Designing a helical binder for a microsporidian high mobility group protein

A tyrosine sits at the heart of this site, on a helix, with a phenylalanine beside it and lysines and arginines in the surrounding surface. It belongs to our target, a high mobility group protein from Microsporidia.

Here is the target: MVTEKSKKPRSKTAVKRRKDPNAPKKPMSGYFIFGQEQRKKNEELSRLPVADQGRAISEMWKKLSDEEREEYNKISNRERELYQARIEEYKKSDEYHNHLEKVAADEAAAGKKKKGIKKVTGYNEFFKAVRKAVSEENPSFTMMETTSAVAKRWKELSEDEKAVYNKIAEEKNVKAGLVGG

And here is our starting minibinder, 72 residues long: SAIAEHAIQQADWLLNMLDDVDDDQLESVAADAVGIMHMVEDLRSKDPRAARRLERRWRRLVRRIRRRFRRR

Here is the predicted structure of the unmutated complex.
């Protein structure tokens, strides 16, 4: 017996491009480093409501001397340098290249479906070239029958014959694909 | 001013990293957003152009943080 407990499927959020879980984490700012340090040093601060924590840390940051703020910025700069080295090393890794391939594949699939870009294939060129002849040879064919006959003829072409139409399509796509906009 | 520049950089940093934030970091990010609001209020009379730029960033940040809390 099946219950009728239907959870409505969550509508897909417009989620950004898939995050790379293997990428190095971005560097922290000097202000963020300062705030984390204060929370560690002062348990009473860390127990306050979030709004009170934010206010207190903001006030403490403003009261620092320029030299003290610069010390936190130096820490942040060192973390930026470490991040830059780690990201450069990561970009040489298999994990990075696998991620790029996955993203490119997802975008290509989405682009083909979504753009409705008129992509011409060798088959499309062949269909245009022979549809009228098939229709005239078979005047009683419906549109579906004509289409099936053209598809059958395409399947029977040699690879060299298909290459003629594929080349025509490639030339048209290059011309059209130079300006996507 | 140097304080305004740092505040804007902090806001941009938070917006840039918010998608990377784990649930256990969310309270710290929310506290930083409150700190940015506090800085906006301080800047309104002193540097109104910077205050407006910071406030736009703060509104985006608060909206995204509230969405994250609702998911919890």
């Amino acid at each position: 017996m099946v219950t009728e407990k239907s959870k409505k499927p969550r509508s897909k959020t417009a989620v950004k491009r898939r995050k790379d879980p293997n990428a190095p984490k971005k560097p922290m700012s000097g202000y963020f480093i300062f705030g984390q340090e204060q929370r560690k040093k002062n348990e009473e601060l860390s127990r306050l409501p979030v709004a009170d924590q934010g206010r207190a840390i903001s006030e403490m940051w403003k009261k620092l001397s320029d030299e003290e703020r610069e010390e936190y910025n130096k820490i942040s700069n060192r973390e930026r340098e470490l991040y830059q080295a780690r990201i450069e090393e990561y970009k040489k890794s298999d994990e990075y290249h696998n991620h790029l391939e996955k993203v490119a594949a997802d975008e290509a699939a989405a682009g083909k479906k979504k753009k409705g870009i008129k992509k011409v294939t060798g088959y499309n060129e062949f269909f245009k070239a022979v549809r009228k002849a098939v229709s005239e040879e078979n005047p009683s064919f419906t549109m579906m029958e004509t289409t099936s006959a053209v598809a059958k003829r395409w399947k029977e072409l040699s690879e060299d014959e298909k290459a003629v139409y594929n080349k025509i399509a490639e030339e048209k796509n290059v011309k059209a694909g130079l300006v996507g906009g | 001013s140097a304080i305004a520049e740092h505040a804007i950089q902090q806001a941009d940093w938070l917006l840039n990293m918010l998608d990377d934030v784990d649930d256990d970091q969310l309270e710290s990010v929310a506290a930083d957003a409150v700190g940015i609001m506090h800085m906006v209020e301080d800047l309104r009379s002193k540097d109104p152009r910077a205050a407006r730029r910071l406030e736009r960033r703060w509104r985006r940040l608060v909206r995204r943080i509230r969405r994250r809390f609702r998911r919890r």

Every structure and binding effect we discuss is computed, and none is measured in a laboratory.

That tyrosine is the target's Tyr31, and the binder surrounds it with Gln10 from its first helix and Asp32 and Met39 from its second. At each step we compare a variant with the running best, which at first is this starting design.

Carrying glutamine in place of Asp32, the binder is predicted to attach about as firmly as before. Both side chains rest against target Tyr31 and Phe32, so that contact seems not to need a charge. We keep the aspartate.

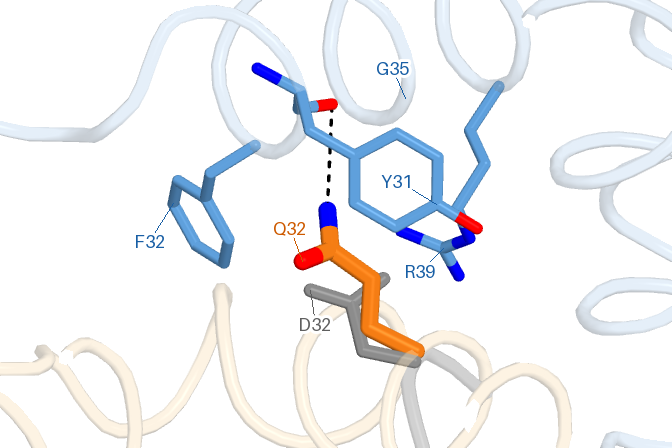
Glutamine (orange) in place of binder Asp32 (gray), with target Tyr31, Phe32 and Arg39 in blue. These views use one predicted model apiece and draw its polar contacts as dashes; a bond that most other predictions lack is treated as absent in the text.

The next change is serine in place of Gly35, on the second helix, and the predicted hold is looser. The glycine just grazes target Tyr31, Gly54 and Ser58, and with serine no reliable bound structure emerges. There may simply be no room for a side chain.

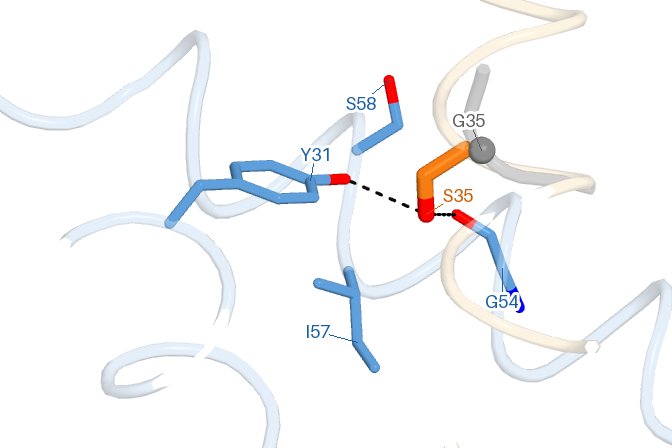
Serine in place of binder Gly35, with target Tyr31, Gly54 and Ser58.

Now take serine in place of Asp20, proline in place of His38 and glutamate in place of Asp42: predicted binding goes down. The original aspartates form salt bridges to target Lys26 and Lys62, while the histidine lies against target Ser58 and hydrogen-bonds to Glu59. The variant cannot be placed with confidence. Proline may disrupt the second helix, but we cannot separate the three mutations.

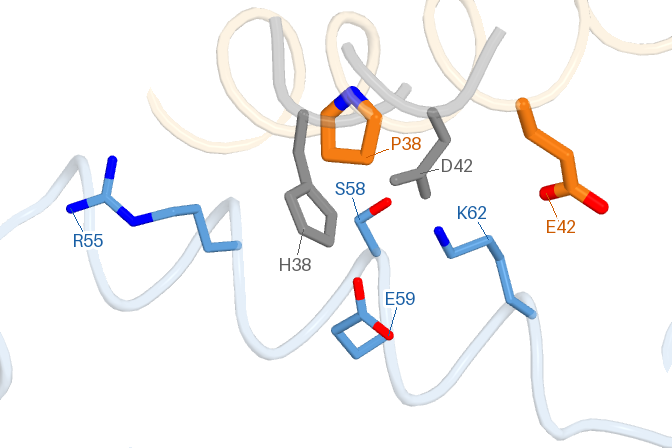
Proline and glutamate in place of binder His38 and Asp42, with target Ser58, Glu59 and Lys62.

In the variant with leucine in place of Asp22, computed recognition of the target is poorer than in the running best. This loop aspartate brushes target Lys25, and the leucine version finds no convincing fit. Perhaps even a loose attraction between opposite charges is useful here.

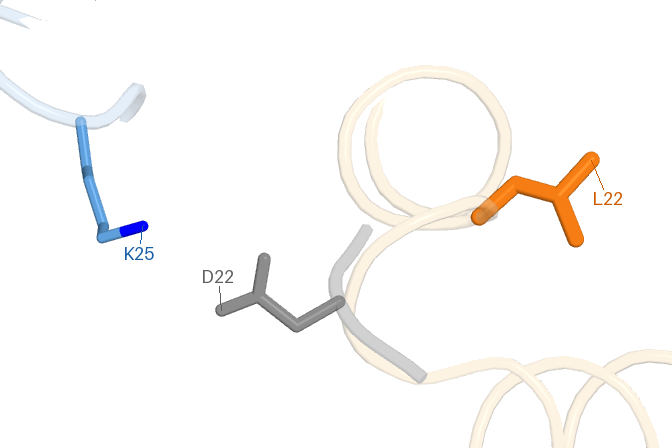
Leucine in place of binder Asp22, overlaid on the earlier pose, with target Lys25.

Relative to the running best, glutamine in place of Asp19, leucine in place of Asp22 and glutamate in place of Asp32 are together predicted to disfavor complex formation. Binder Asp19 has no lasting partner, Asp22 lies near target Lys25, and Asp32 meets the target's aromatic pair. The new contacts are uncertain. Since the leucine is unfavorable alone, it could account for the loss.

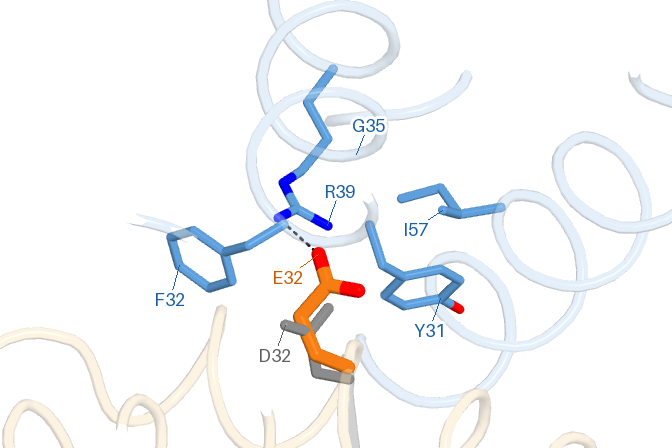
Glutamate in place of binder Asp32, with target Tyr31, Phe32 and Arg39.

With glutamine in place of Asp19, glutamine in place of Ser28 and aspartate in place of His38, the binder is expected to attach with much the same firmness. Gln28, on the second helix, preserves the serine's contacts with target Phe32 and Gln36 and also reaches Arg39. Asp38 gains a salt bridge to target Lys62, but puts a negative charge beside Glu59, the histidine's former partner. Gains and costs may cancel, and we carry none of these forward.

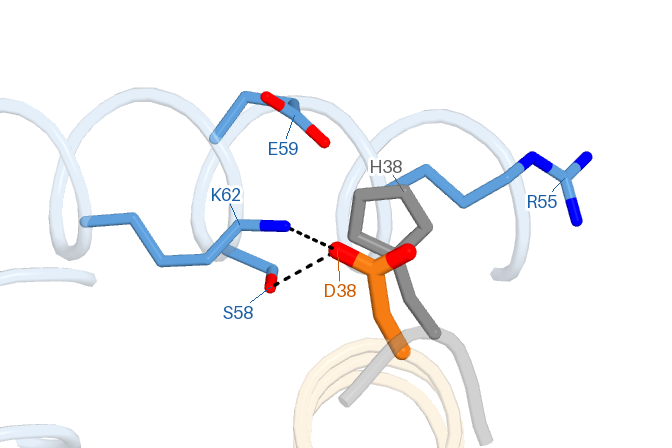
Aspartate in place of binder His38, with target Ser58, Glu59 and Lys62.

Next come glutamate in place of Ile3, tryptophan in place of Asp20 and glutamate in place of Gly35, and the modelled hold loosens. Ile3 only skims target Arg69, Asp20 pairs with target Lys26, and Gly35 lies close to target Tyr31. With no dependable structure for the variant, crowding and a lost charge pair are both plausible causes. The starting design remains the running best.

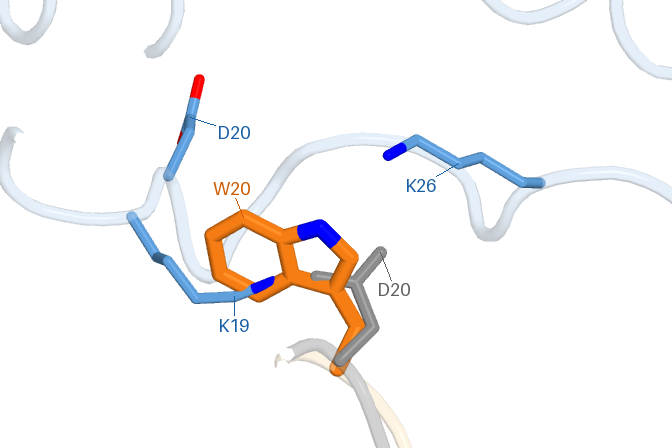
Tryptophan in place of binder Asp20, overlaid on the earlier pose, with target Lys19 and Lys26.

Consider phenylalanine in place of Ile3, on the first helix: predicted binding goes up. Where isoleucine hardly reaches target Arg69, the ring settles against both Arg69 and Lys62. Their long side chains offer surfaces that suit a broad, flat ring, which may explain the gain even though binder His38 loses its contacts with target Ser58 and Glu59. This becomes the running best.

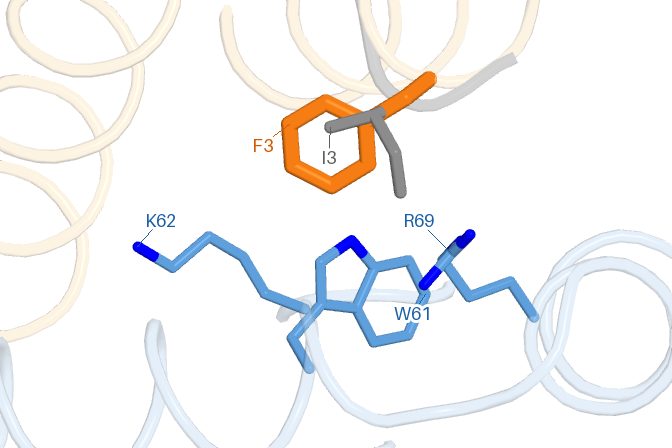
Phenylalanine in place of binder Ile3, the old binder overlaid on the new pose, with target Trp61, Lys62 and Arg69.

In the variant with isoleucine in place of Gln10, aspartate in place of Ala30 and valine in place of Gly35, predicted recognition is far poorer. In the running best, Gln10 hydrogen-bonds to target Ser29 and Asn73 and to the backbone of Gly30 and Tyr31, which an isoleucine side chain cannot do. Ala30 lightly touches target Val50, an unpromising neighbor for a charge, and valine adds bulk at position 35. No trustworthy complex emerges, and any of the three could contribute.

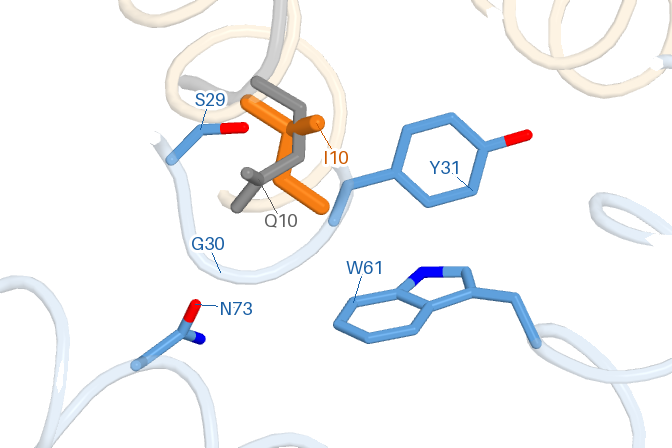
Isoleucine in place of binder Gln10, overlaid on the earlier pose, with target Ser29, Gly30, Tyr31 and Asn73.

Relative to the running best, histidine in place of Phe3 is computed to disfavor complex formation strongly. Phenylalanine leans on target Lys62 and Arg69, whereas the histidine variant has no well-defined placement. A smaller, more polar ring appears to be a poor substitute.

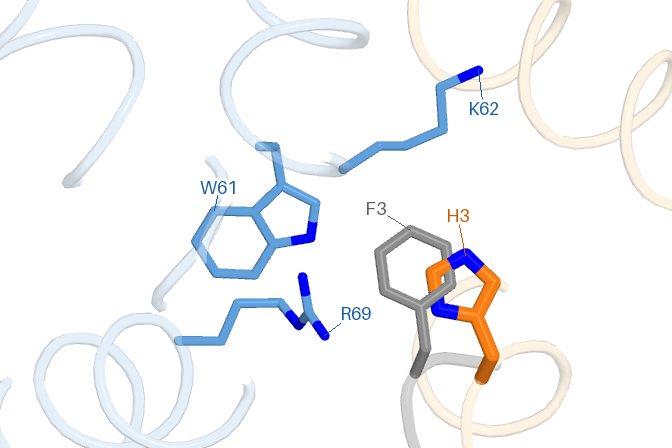
Histidine in place of binder Phe3, with target Trp61, Lys62 and Arg69.

Carrying glutamate in place of Asp42, the binder is predicted to attach with about equal firmness. Either acid forms the salt bridge to target Lys62, and the longer one also lies along that lysine. Length seems to matter little here, and Asp42 stays.

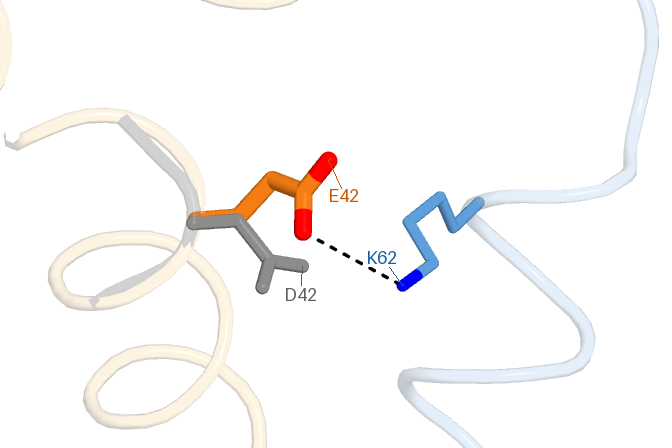
Glutamate in place of binder Asp42, the old binder overlaid on the new pose, with target Lys62.

Our next change is aspartate in place of Asn16, on the first helix, and the predicted hold is far tighter. The asparagine uses its backbone to hydrogen-bond to target Lys26. Aspartate rests against that lysine and forms salt bridges with both it and target Arg80, while binder Trp13 gains contact with target Asn73 and Asn77. Because the size hardly changes, the added charge is the likely cause. Asp16 joins Phe3 in the running best.

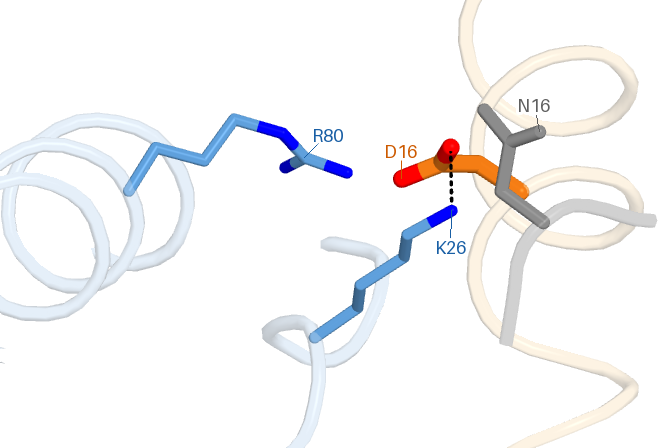
Aspartate in place of binder Asn16, with target Lys26 and Arg80.

Now take isoleucine in place of Phe3: computed binding goes down sharply. Packing against target Lys62 and Arg69 shrinks to a glancing touch on the arginine, and the contacts of binder His6 and Gln10 shift as well. The ring evidently still matters with Asp16 present, so we keep it.

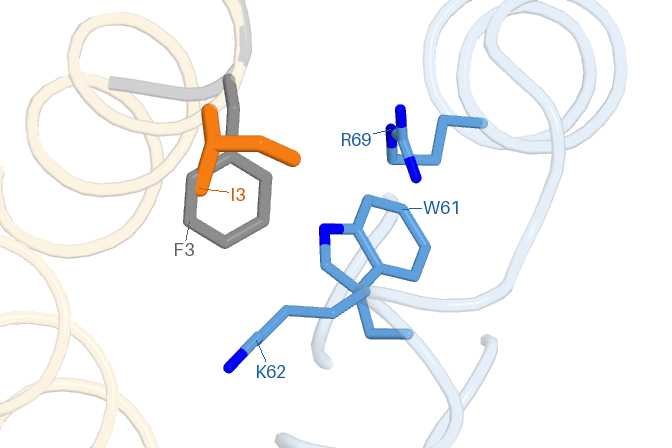
Isoleucine in place of binder Phe3, with target Trp61, Lys62 and Arg69.

In the variant with aspartate in place of His6, glutamate in place of Asp16 and asparagine in place of Ser28, predicted recognition improves over the running best. Position 6 trades a hydrogen bond to target Glu70 for bonds to Trp61 and Asn73. Glu16 keeps the salt bridge to target Arg80 but lets go of Lys26. Asn28 stays against target Phe32 and hydrogen-bonds to Arg39 instead of Gln36. We cannot credit any one mutation, and all three go forward.

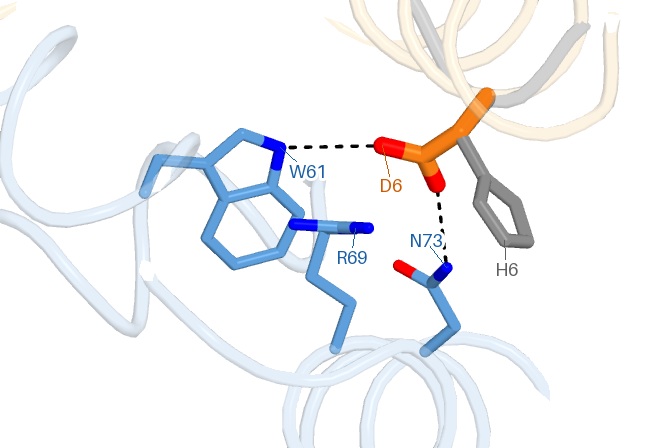
Aspartate in place of binder His6, the old binder overlaid on the new pose, with target Trp61, Arg69 and Asn73.

Relative to the running best, arginine in place of Asn28, glutamine in place of Met39 and glycine in place of Arg70 are predicted to disfavor complex formation strongly. Binder Asn28 bonds to target Arg39, Met39 rests on target Tyr31 and Ser58, and Arg70, on the third helix, meets target Asn124. How the variant would sit is unclear. The new arginine may repel Arg39, glutamine may suit the tyrosine less well, and glycine may loosen its helix. We keep none of them.

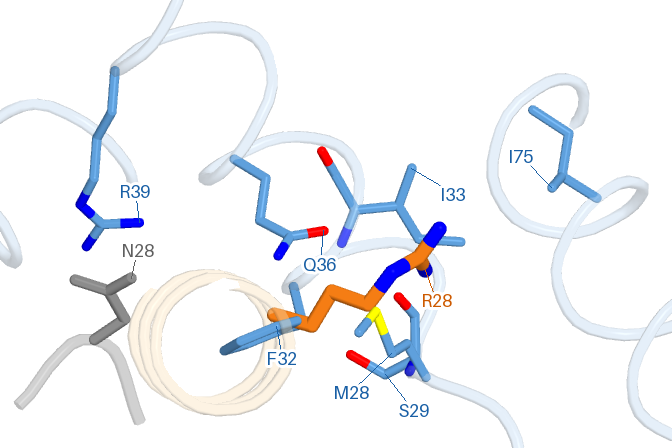
Arginine in place of binder Asn28, overlaid on the earlier pose, with target Phe32, Gln36 and Arg39.

The best design overall differs from the start by Phe3, Asp6, Glu16 and Asn28, and its predicted binding is far better.

Here is its sequence: SAFAEDAIQQADWLLEMLDDVDDDQLENVAADAVGIMHMVEDLRSKDPRAARRLERRWRRLVRRIRRRFRRR

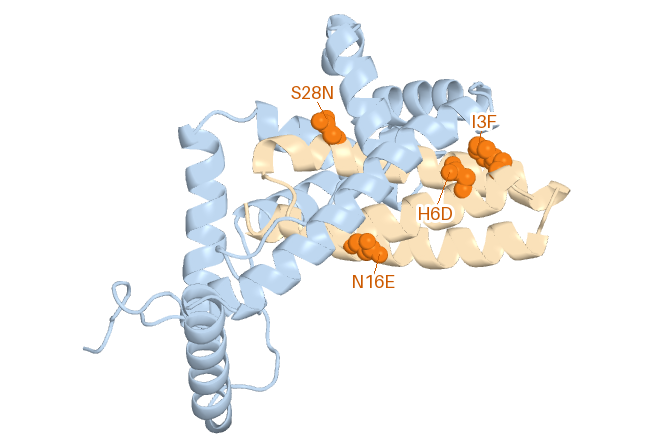
The whole final complex, target pale blue and binder pale orange, with side chains that differ from the start as orange spheres.

So what does this target want? Along the binder's first helix, the predictions favor phenylalanine at position 3, against target Lys62 and Arg69, and an acid at position 16, within reach of target Arg80. Single mutations support both. Between them, the best design has Gln10 bonding to the target backbone around Tyr31, and Trp13 spread from target Ser29 to Arg80. Small polar side chains at positions 6 and 28 are favored as part of a group with Glu16.

On the second helix, the predictions accept aspartate or glutamine at position 32 and either acid at position 42. They favor keeping glycine at position 35 and the loop aspartate at position 22, near target Lys25. They argue against histidine or isoleucine at position 3 and, less certainly because other mutations come along, against proline at position 38, arginine at position 28 or giving up Gln10 or Asp20.